Mutating a nanobody against a Marinilabiliaceae STAS domain-containing protein

The target was a STAS domain-containing protein from Marinilabiliaceae, with this sequence: MDTAFSVDVKHDKNQSKILISGELIINHICKIRESILDAVDFSNNLDIRITNPSSLDVTFIQLMSSVKKSFENKGKECTIEGMFSEEIHGLISNAGFNNLFKL

The starting nanobody, numbered sequentially along its chain, was: QVQLQESGGGLVQAGGSLRLSCAASGTVSDIVDMGWYRQAPGKERELVAGINSNGFISYADSVKSRFTISRDNAKNTVYLQMNSLKPEDTAVYYCAALTWEDWSYYYWGQGTQVTVSS

The predicted pose of the binder on its target:
């Protein structure tokens, strides 16, 4: 695996799904953001699933919050799910974003 | 639908090694992530290691450097190599999978017992 992260997309009739993995940190956040923006269609609801984050920091949490807000501003739903290590759960809680992720 | 079958558990002395296997069958092309969870008596089920369809891997902090997850795509099988085992690793180990179709719910195997004696 030569890439630090991946963003994989699948579009269903009424739903877009995005799978995000890898190093989800400030070092890659601009490229992660661009990959998401290239993939989204604001005419449909969005489901994001985070799998196998080898690292994750507050910039990724803020990006997820911003994406969710953008969909809600257009009257759409954005659900963000993940199964996280105890360390990452602690980061999310300490930053005050418990309601952002469907855990 | 996906079915998961674990094998390779058993009794081992502290410092020893075991290798767990999980074979997937059914709609295996839809799997986006597979991994191992464990549950000790009286405790919550916790993540041990995961590997997704793109090869990204995650480990619980408590097993990092001692356990290695790997995948054989031809057999739709994931493995957990467990080295330097400690009594605290004693648990039932479950294989789990997520699919594109329904990634809100894990498919689970039946579990395999790992017991590490001091």
């Amino acid at each position: 695996m030569d890439t630090a992260f991946s963003v994989d997309v699948k579009h269903d009739k009424n739903q877009s799904k995005i799978l995000i993995s890898g190093e989800l940190i400030i070092n890659h956040i601009c490229k992660i953001r661009e990959s998401i923006l290239d993939a989204v269609d604001f005419s449909n609801n969005l489901d994001i699933r985070i799998t196998n984050p080898s690292s994750l920091d507050v910039t990724f949490i803020q990006l997820m919050s911003s994406v969710k807000k953008s969909f809600e501003n257009k009257g759409k739903e954005c659900t963000i799910e993940g199964m996280f290590s105890e360390e990452i759960h602690g980061l999310i809680s300490n930053a005050g974003f418990n309601n952002l992720f469907k855990l | 639908q996906v079915q998961l079958q674990e094998s390779g558990g058993g009794l081992v002395q502290a410092g020893g090694s075991l290798r767990l296997s999980c074979a997937a069958s059914g709609t295996v092309s839809d799997i986006v992530d597979m991994g191992w969870y464990r549950q000790a008596p009286g405790k919550e089920r916790e993540l041990v290691a995961g590997i997704n369809s793109n090869g990204f891997i995650s480990y619980a902090d408590s097993v990092k450097s001692r356990f290695t997850i790997s995948r054989d795509n031809a057999k739709n099988t994931v493995y957990l190599q467990m080295n330097s085992l400690k009594p605290e690793d004693t648990a039932v180990y479950y294989c789990a999978a997520l699919t594109w179709e329904d990634w809100s719910y894990y498919y689970w195997g039946q579990g395999t017992q790992v017991t590490v004696s001091s």

All structures and binding outcomes here are predictions from modeled interfaces, not measurements.

The first mutant was I57N, in CDR2, where Ile57 only grazed the target's Asn52 and Ser54. Binding was predicted to stay about the same, so the starting design remained the baseline. Asparagine made the same faint contacts, suggesting that this position had little part in the interface.

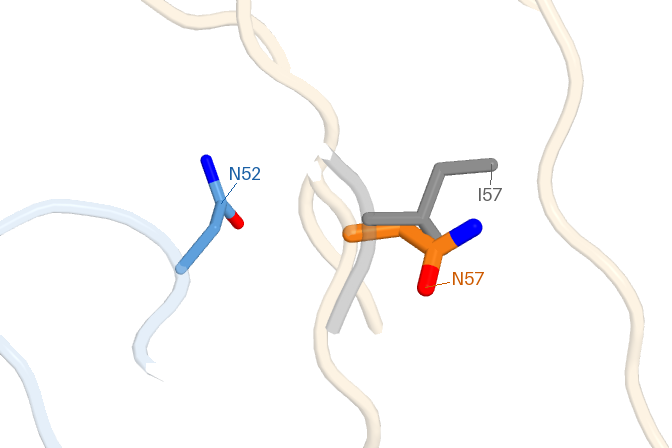
I57N near the target's Asn52, with the old side chain in gray, the new one in orange and target residues in blue. Each close-up shows one of several predicted models, with close polar atoms joined by dashes; the text follows the consensus of the predictions, so the two can differ.

V32I lengthened a CDR1 side chain that packed against the target's Leu19. It was expected neither to help nor to hurt, and was not kept. Isoleucine rested on the same leucine, while the binder's Trp103 lost its contact there. Either branched hydrophobic residue seemed to serve.

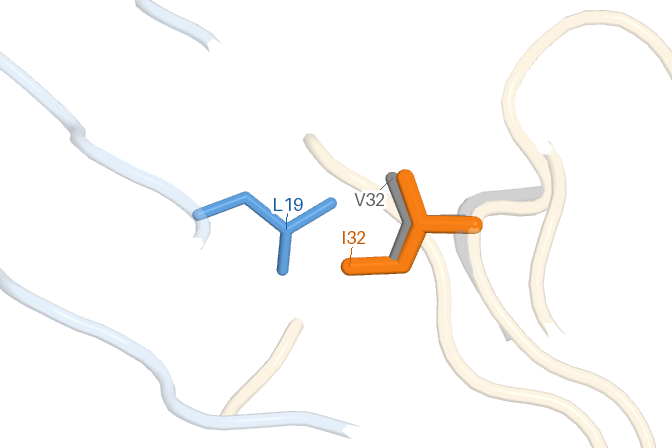
V32I beside the target's Leu19.

F56Y added a hydroxyl to a CDR2 ring that lay across the target's Met1, Ala4, Phe5, Ser6, Ser21 and Gly22. This was predicted to diminish binding, and Phe56 stayed. Tyrosine no longer packed on Met1 or Ala4, and the binder's Asn52 lost its hydrogen bonds to the target's Ser21 and Thr51, although others formed. Accommodating the hydroxyl may have shifted the loop.

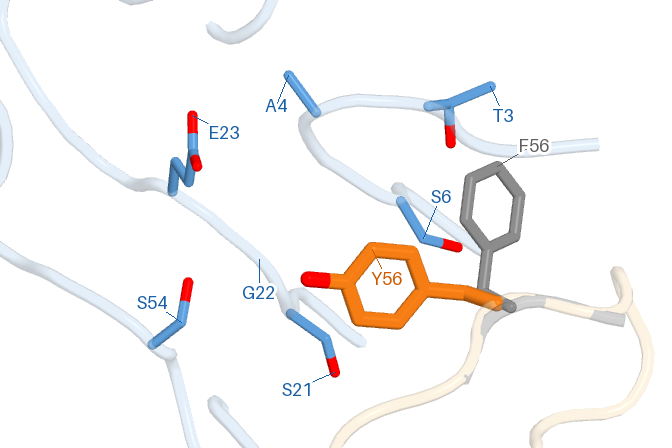
F56Y near the target's Ala4, Ser6, Ser21 and Gly22, with the old binder laid onto the new pose.

In G55M, methionine replaced a CDR2 glycine that brushed the target's Met1. No real change in binding was predicted, and the baseline stood. The new side chain found no lasting partner on the target, so its hydrophobic bulk apparently went unused.

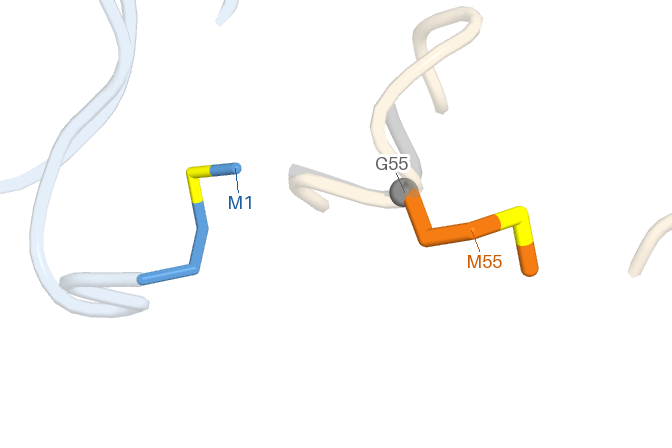
G55M near the target's Met1.

D33G + Y106Q changed two loops at once. In CDR1, Asp33 had packed on the target's Thr51 and hydrogen-bonded to its Asn52; in CDR3, Tyr106 had hydrogen-bonded to the target's Arg49 and packed on Met83. The pair was expected to hurt badly and was discarded. The mutant could not be placed reliably on the target. Losing either the carboxylate or the aromatic ring could have been responsible.

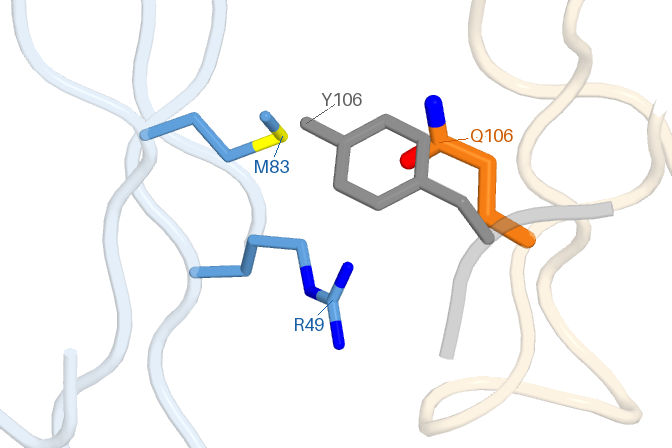
Y106Q with the target's Arg49 and Met83.

I51K + Y106W combined a lysine at a CDR2 position that scarcely met the target's Asn52 with a larger ring in place of the tyrosine contacting its Arg49 and Met83. Together they were predicted to diminish binding, and neither was kept. Lys51 remained marginal, while tryptophan held Met83 but lacked the bond to Arg49. Binder hydrogen bonds to the target's Lys17, Thr51 and Glu81 also vanished. These losses plausibly mattered, but could not be assigned to one mutation.

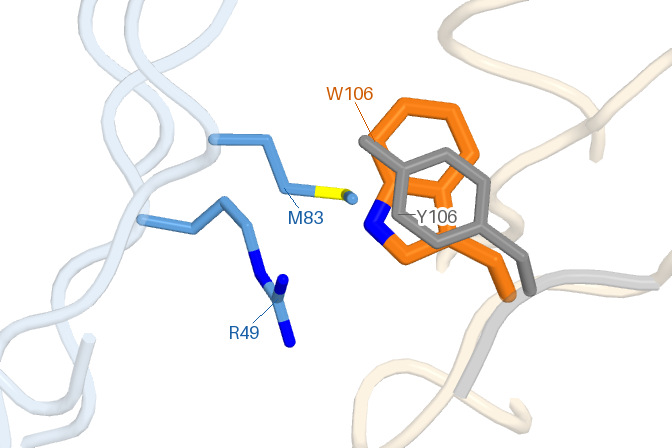
Y106W with the target's Arg49 and Met83.

The next mutant was N52Y + Y105S. The binder's Asn52, in CDR2, had hydrogen-bonded to the target's Ser21 and Thr51 and, through its backbone, to the target's own Asn52. Tyr105, in CDR3, had no stable contact. The combination was predicted to boost binding and became the baseline. Tyr52 retained bonds to Ser21 and Thr51 and added packing on Leu19 and Ser21, while Ser105 stayed out of contact. The binder's framework residues Tyr37 and Leu47 engaged the target's Asn52 as the binder's Ser58 let go of it. A ring tipped with a hydroxyl probably suited this mixed hydrophobic and polar strand surface.

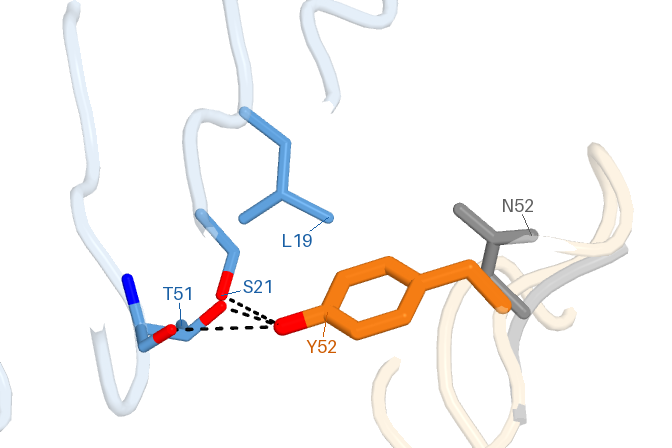
N52Y with the target's Leu19, Ser21 and Thr51, the old binder laid onto the new pose.

Y52N then removed that ring from the target's Leu19, Ser21 and Thr51 while leaving the binder's Ser105 in place. The reversal was expected to hurt, so tyrosine stayed. Asparagine still bonded to Ser21 and Thr51, but the ring's packing and the framework contacts with the target's Asn52 disappeared. This comparison isolated a benefit from Tyr52, most likely because it could pack as well as hydrogen-bond.

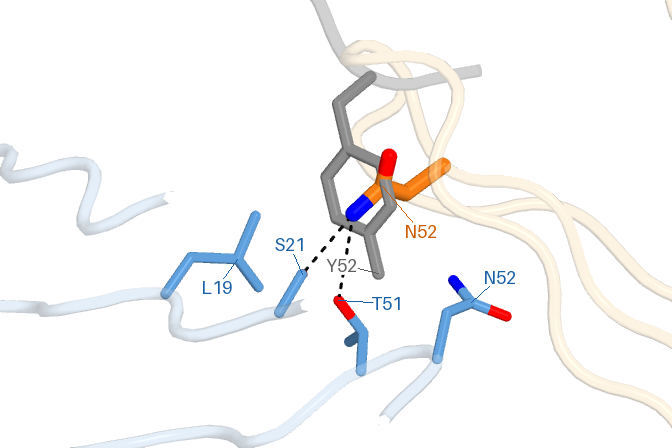
Y52N with the target's Leu19, Ser21, Thr51 and Asn52.

S104Y enlarged a CDR3 residue that, in this baseline, made only glancing contact with the target's Arg49. Predicted binding was essentially unchanged, and serine was retained. Tyrosine merely skimmed the target's Asp47 and Arg49, apparently finding no surface to settle against.

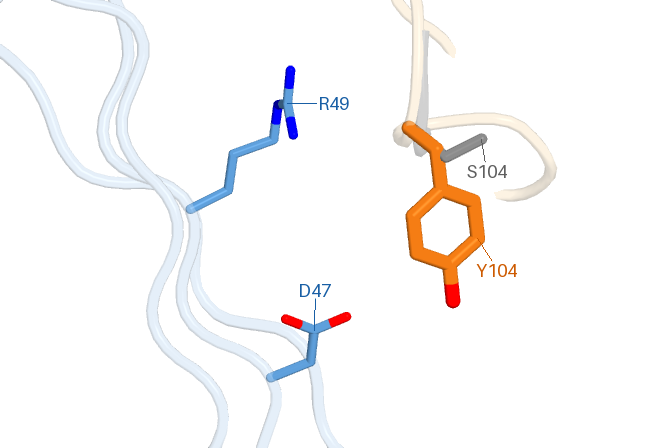
S104Y near the target's Asp47 and Arg49.

S58N altered a CDR2 serine that now lay just within reach of the target's Asn52. The mutation was expected to help, and it joined the baseline. Asn58 formed a hydrogen bond to the backbone of that target residue. Its longer amide side chain probably spanned a gap that the serine hydroxyl could not.

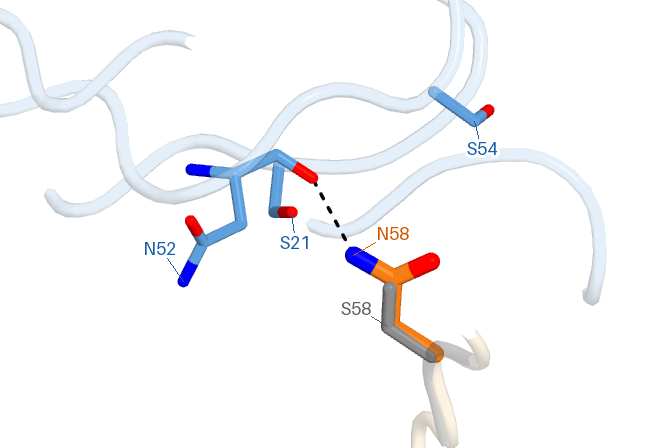
S58N near the target's Ser21, Asn52 and Ser54.

In Y52T + D102P, threonine replaced the tyrosine engaging the target's Leu19, Ser21 and Thr51, and proline replaced a CDR3 aspartate with no consistent target contact. This mutant was predicted to diminish binding sharply and was dropped. Thr52 only brushed the target's Ser6 and Asp8, Pro102 found no partner, and the salt bridge between the binder's Asp30 and the target's Lys10 was lost. Threonine was probably too short to stand in for the ring, though proline may also have constrained CDR3 unfavorably.

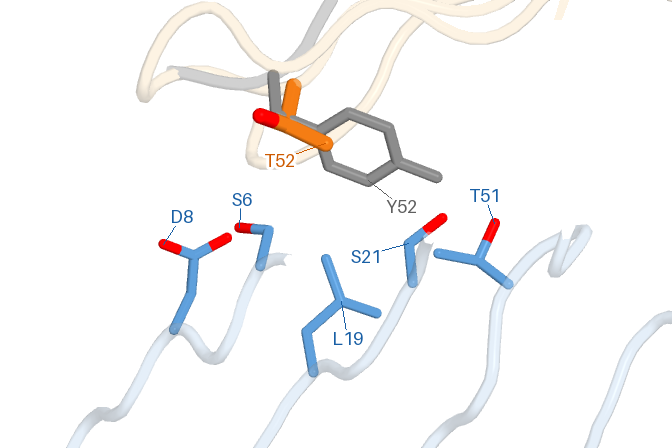
Y52T with the target's Ser6, Asp8, Leu19, Ser21 and Thr51.

N54L + Y106L put leucine in place of both a CDR2 asparagine bonded to the target's Ser6 and the CDR3 tyrosine packed on its Met83. A large loss of binding was predicted, leaving the baseline as it was. No dependable bound arrangement emerged. Leucine offers neither a hydrogen-bonding side chain nor a flat ring, but which absence mattered more remained unresolved.

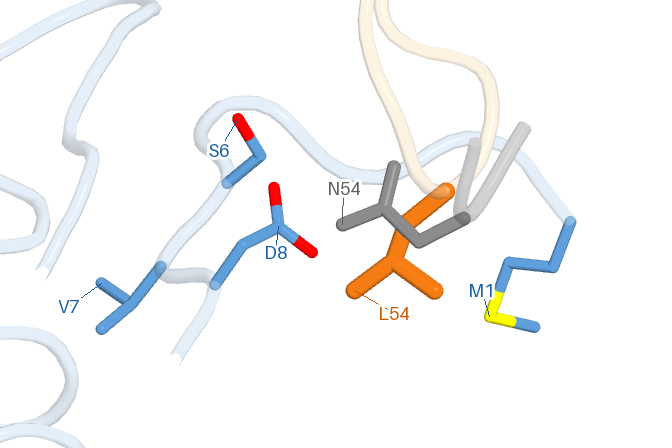
N54L with the target's Met1, Ser6, Val7 and Asp8.

F56Y was tried again on the current baseline, where Phe56 covered the target's Phe5, Ser6, Ser21 and Gly22. Here it was expected to hurt severely, and it was rejected. Tyrosine kept those contacts and reached Ala4, while the binder's Tyr37 lost its packing on the target's Met83. The contacts did not readily explain so large a penalty.

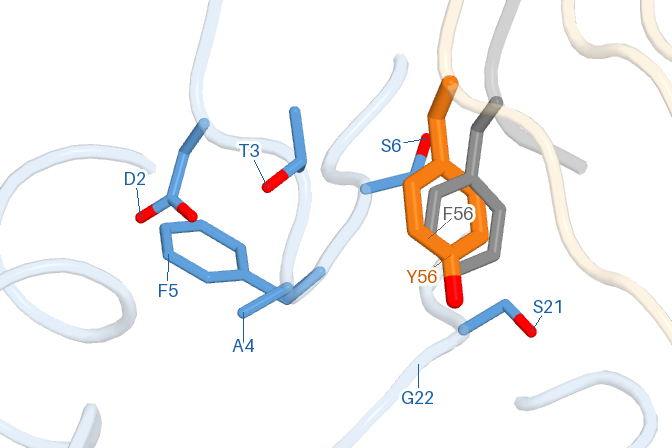
F56Y with the target's Ala4, Phe5, Ser6, Ser21 and Gly22.

F56L offered an aliphatic side chain in place of the ring on the same target residues, Phe5, Ser6, Ser21 and Gly22. It was predicted to diminish binding greatly, and phenylalanine remained. Leucine touched all of these and Thr3 besides, so missing contacts were not the explanation. A flat ring may simply have fitted this surface more closely than a branched chain.

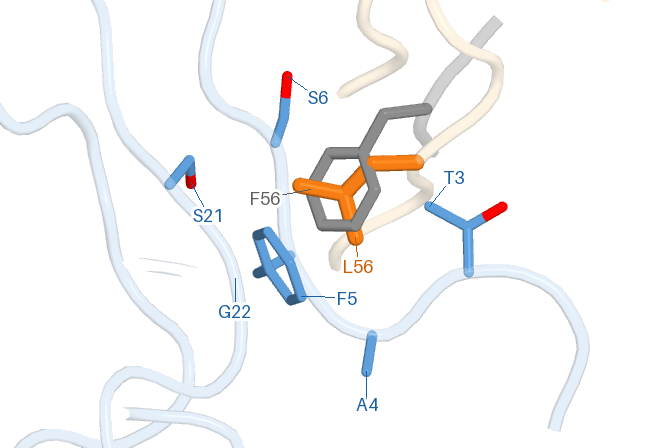
F56L with the target's Thr3, Phe5, Ser6, Ser21 and Gly22.

D33E extended a CDR1 acid that by now had only a faint contact with the target's Thr51. It was predicted to boost binding and was carried forward. Glu33 lightly touched the target's Thr51 and Asn52, with no clear new bond. The longer side chain may have sat more comfortably, but the contacts did not account for the gain.

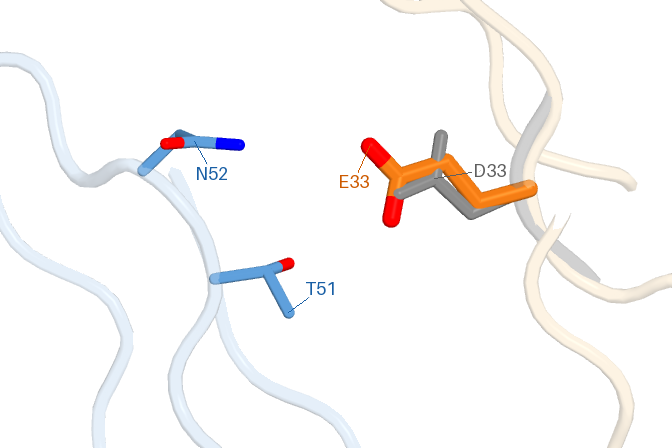
D33E near the target's Thr51 and Asn52.

F56S exchanged the ring covering the target's Phe5, Ser6, Ser21 and Gly22 for a small polar side chain. The change was expected to hurt greatly and was not adopted. Serine only grazed Thr3 and Ser6, and the binder's Trp103 lost a hydrogen bond to the target's Asp47. Taken with tyrosine and leucine, this suggested a site that needed a sizable nonpolar side chain of a particular shape.

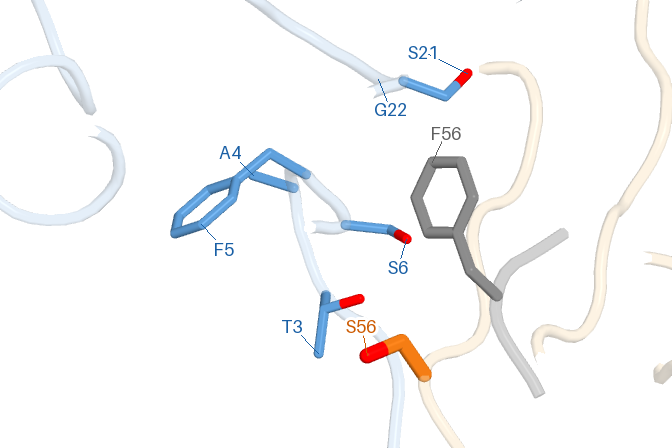
F56S with the target's Thr3, Phe5, Ser6, Ser21 and Gly22.

Y52N was revisited with Glu33 and Asn58 now in the binder, again removing the tyrosine that engaged the target's Leu19, Ser21 and Thr51. A steep drop in binding was predicted, and the baseline held. This time asparagine bonded to the target's Ser6 and Asp8 instead. Those bonds apparently could not replace the ring's combination of packing and polar contacts.

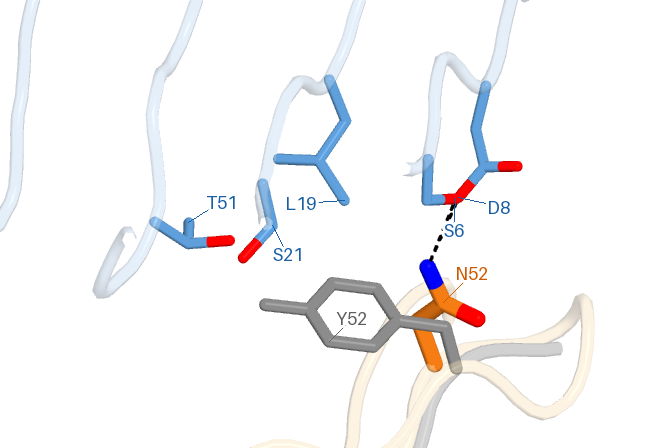
Y52N with the target's Ser6, Asp8, Leu19, Ser21 and Thr51.

The best design carried D33E + N52Y + S58N + Y105S. It had a confidently modeled interface and was predicted to bind far better than the starting nanobody. Its sequence was: QVQLQESGGGLVQAGGSLRLSCAASGTVSDIVEMGWYRQAPGKERELVAGIYSNGFINYADSVKSRFTISRDNAKNTVYLQMNSLKPEDTAVYYCAALTWEDWSSYYWGQGTQVTVSS

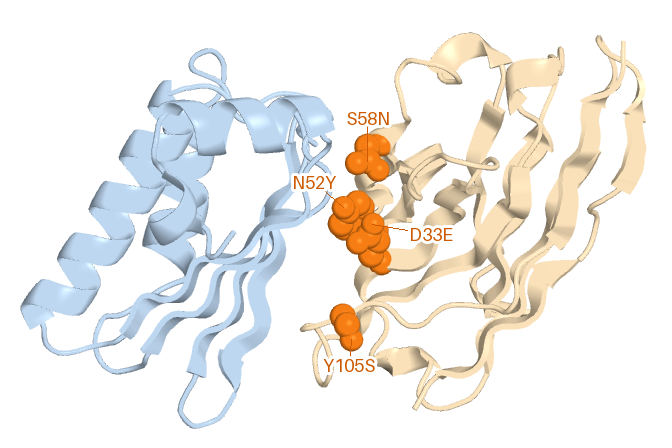
The final complex, with the target in pale blue, the binder in pale orange and side chains that differ from the start as orange spheres.

For this target, the predictions favored aromatic side chains laid across its strands, supported by well-placed hydrogen bonds. The clearest preferences were in the binder's CDR2: tyrosine at 52 to pack on the target's Leu19 and bond to Ser21 and Thr51, phenylalanine at 56 to cover Phe5, Ser6, Ser21 and Gly22, and asparagine at 58 to reach the backbone of the target's Asn52. In CDR1, glutamate was favored over aspartate at 33, and valine or isoleucine served at 32.

The modeled interface also rested on binder residues that were never mutated. Trp100 spanned the target's Asp8, Val9, Lys10, Lys17 and Leu19, while Trp103 lay along Lys17 to Leu19, Asp47 and Arg49. The binder's Asp30 paired with the target's Lys10, and its Tyr37 and Leu47 met the target's Asn52. The binder's Asn54 and Tyr106, facing the target's Ser6 and Met83 respectively, seemed worth preserving, although they were changed only in double mutants.

The predictions argued against short polar replacements at binder position 52, and against tyrosine, leucine or serine at 56. They offered little reward for the changes tried at 55, 57 and 104, where the side chains had little or no target surface to engage.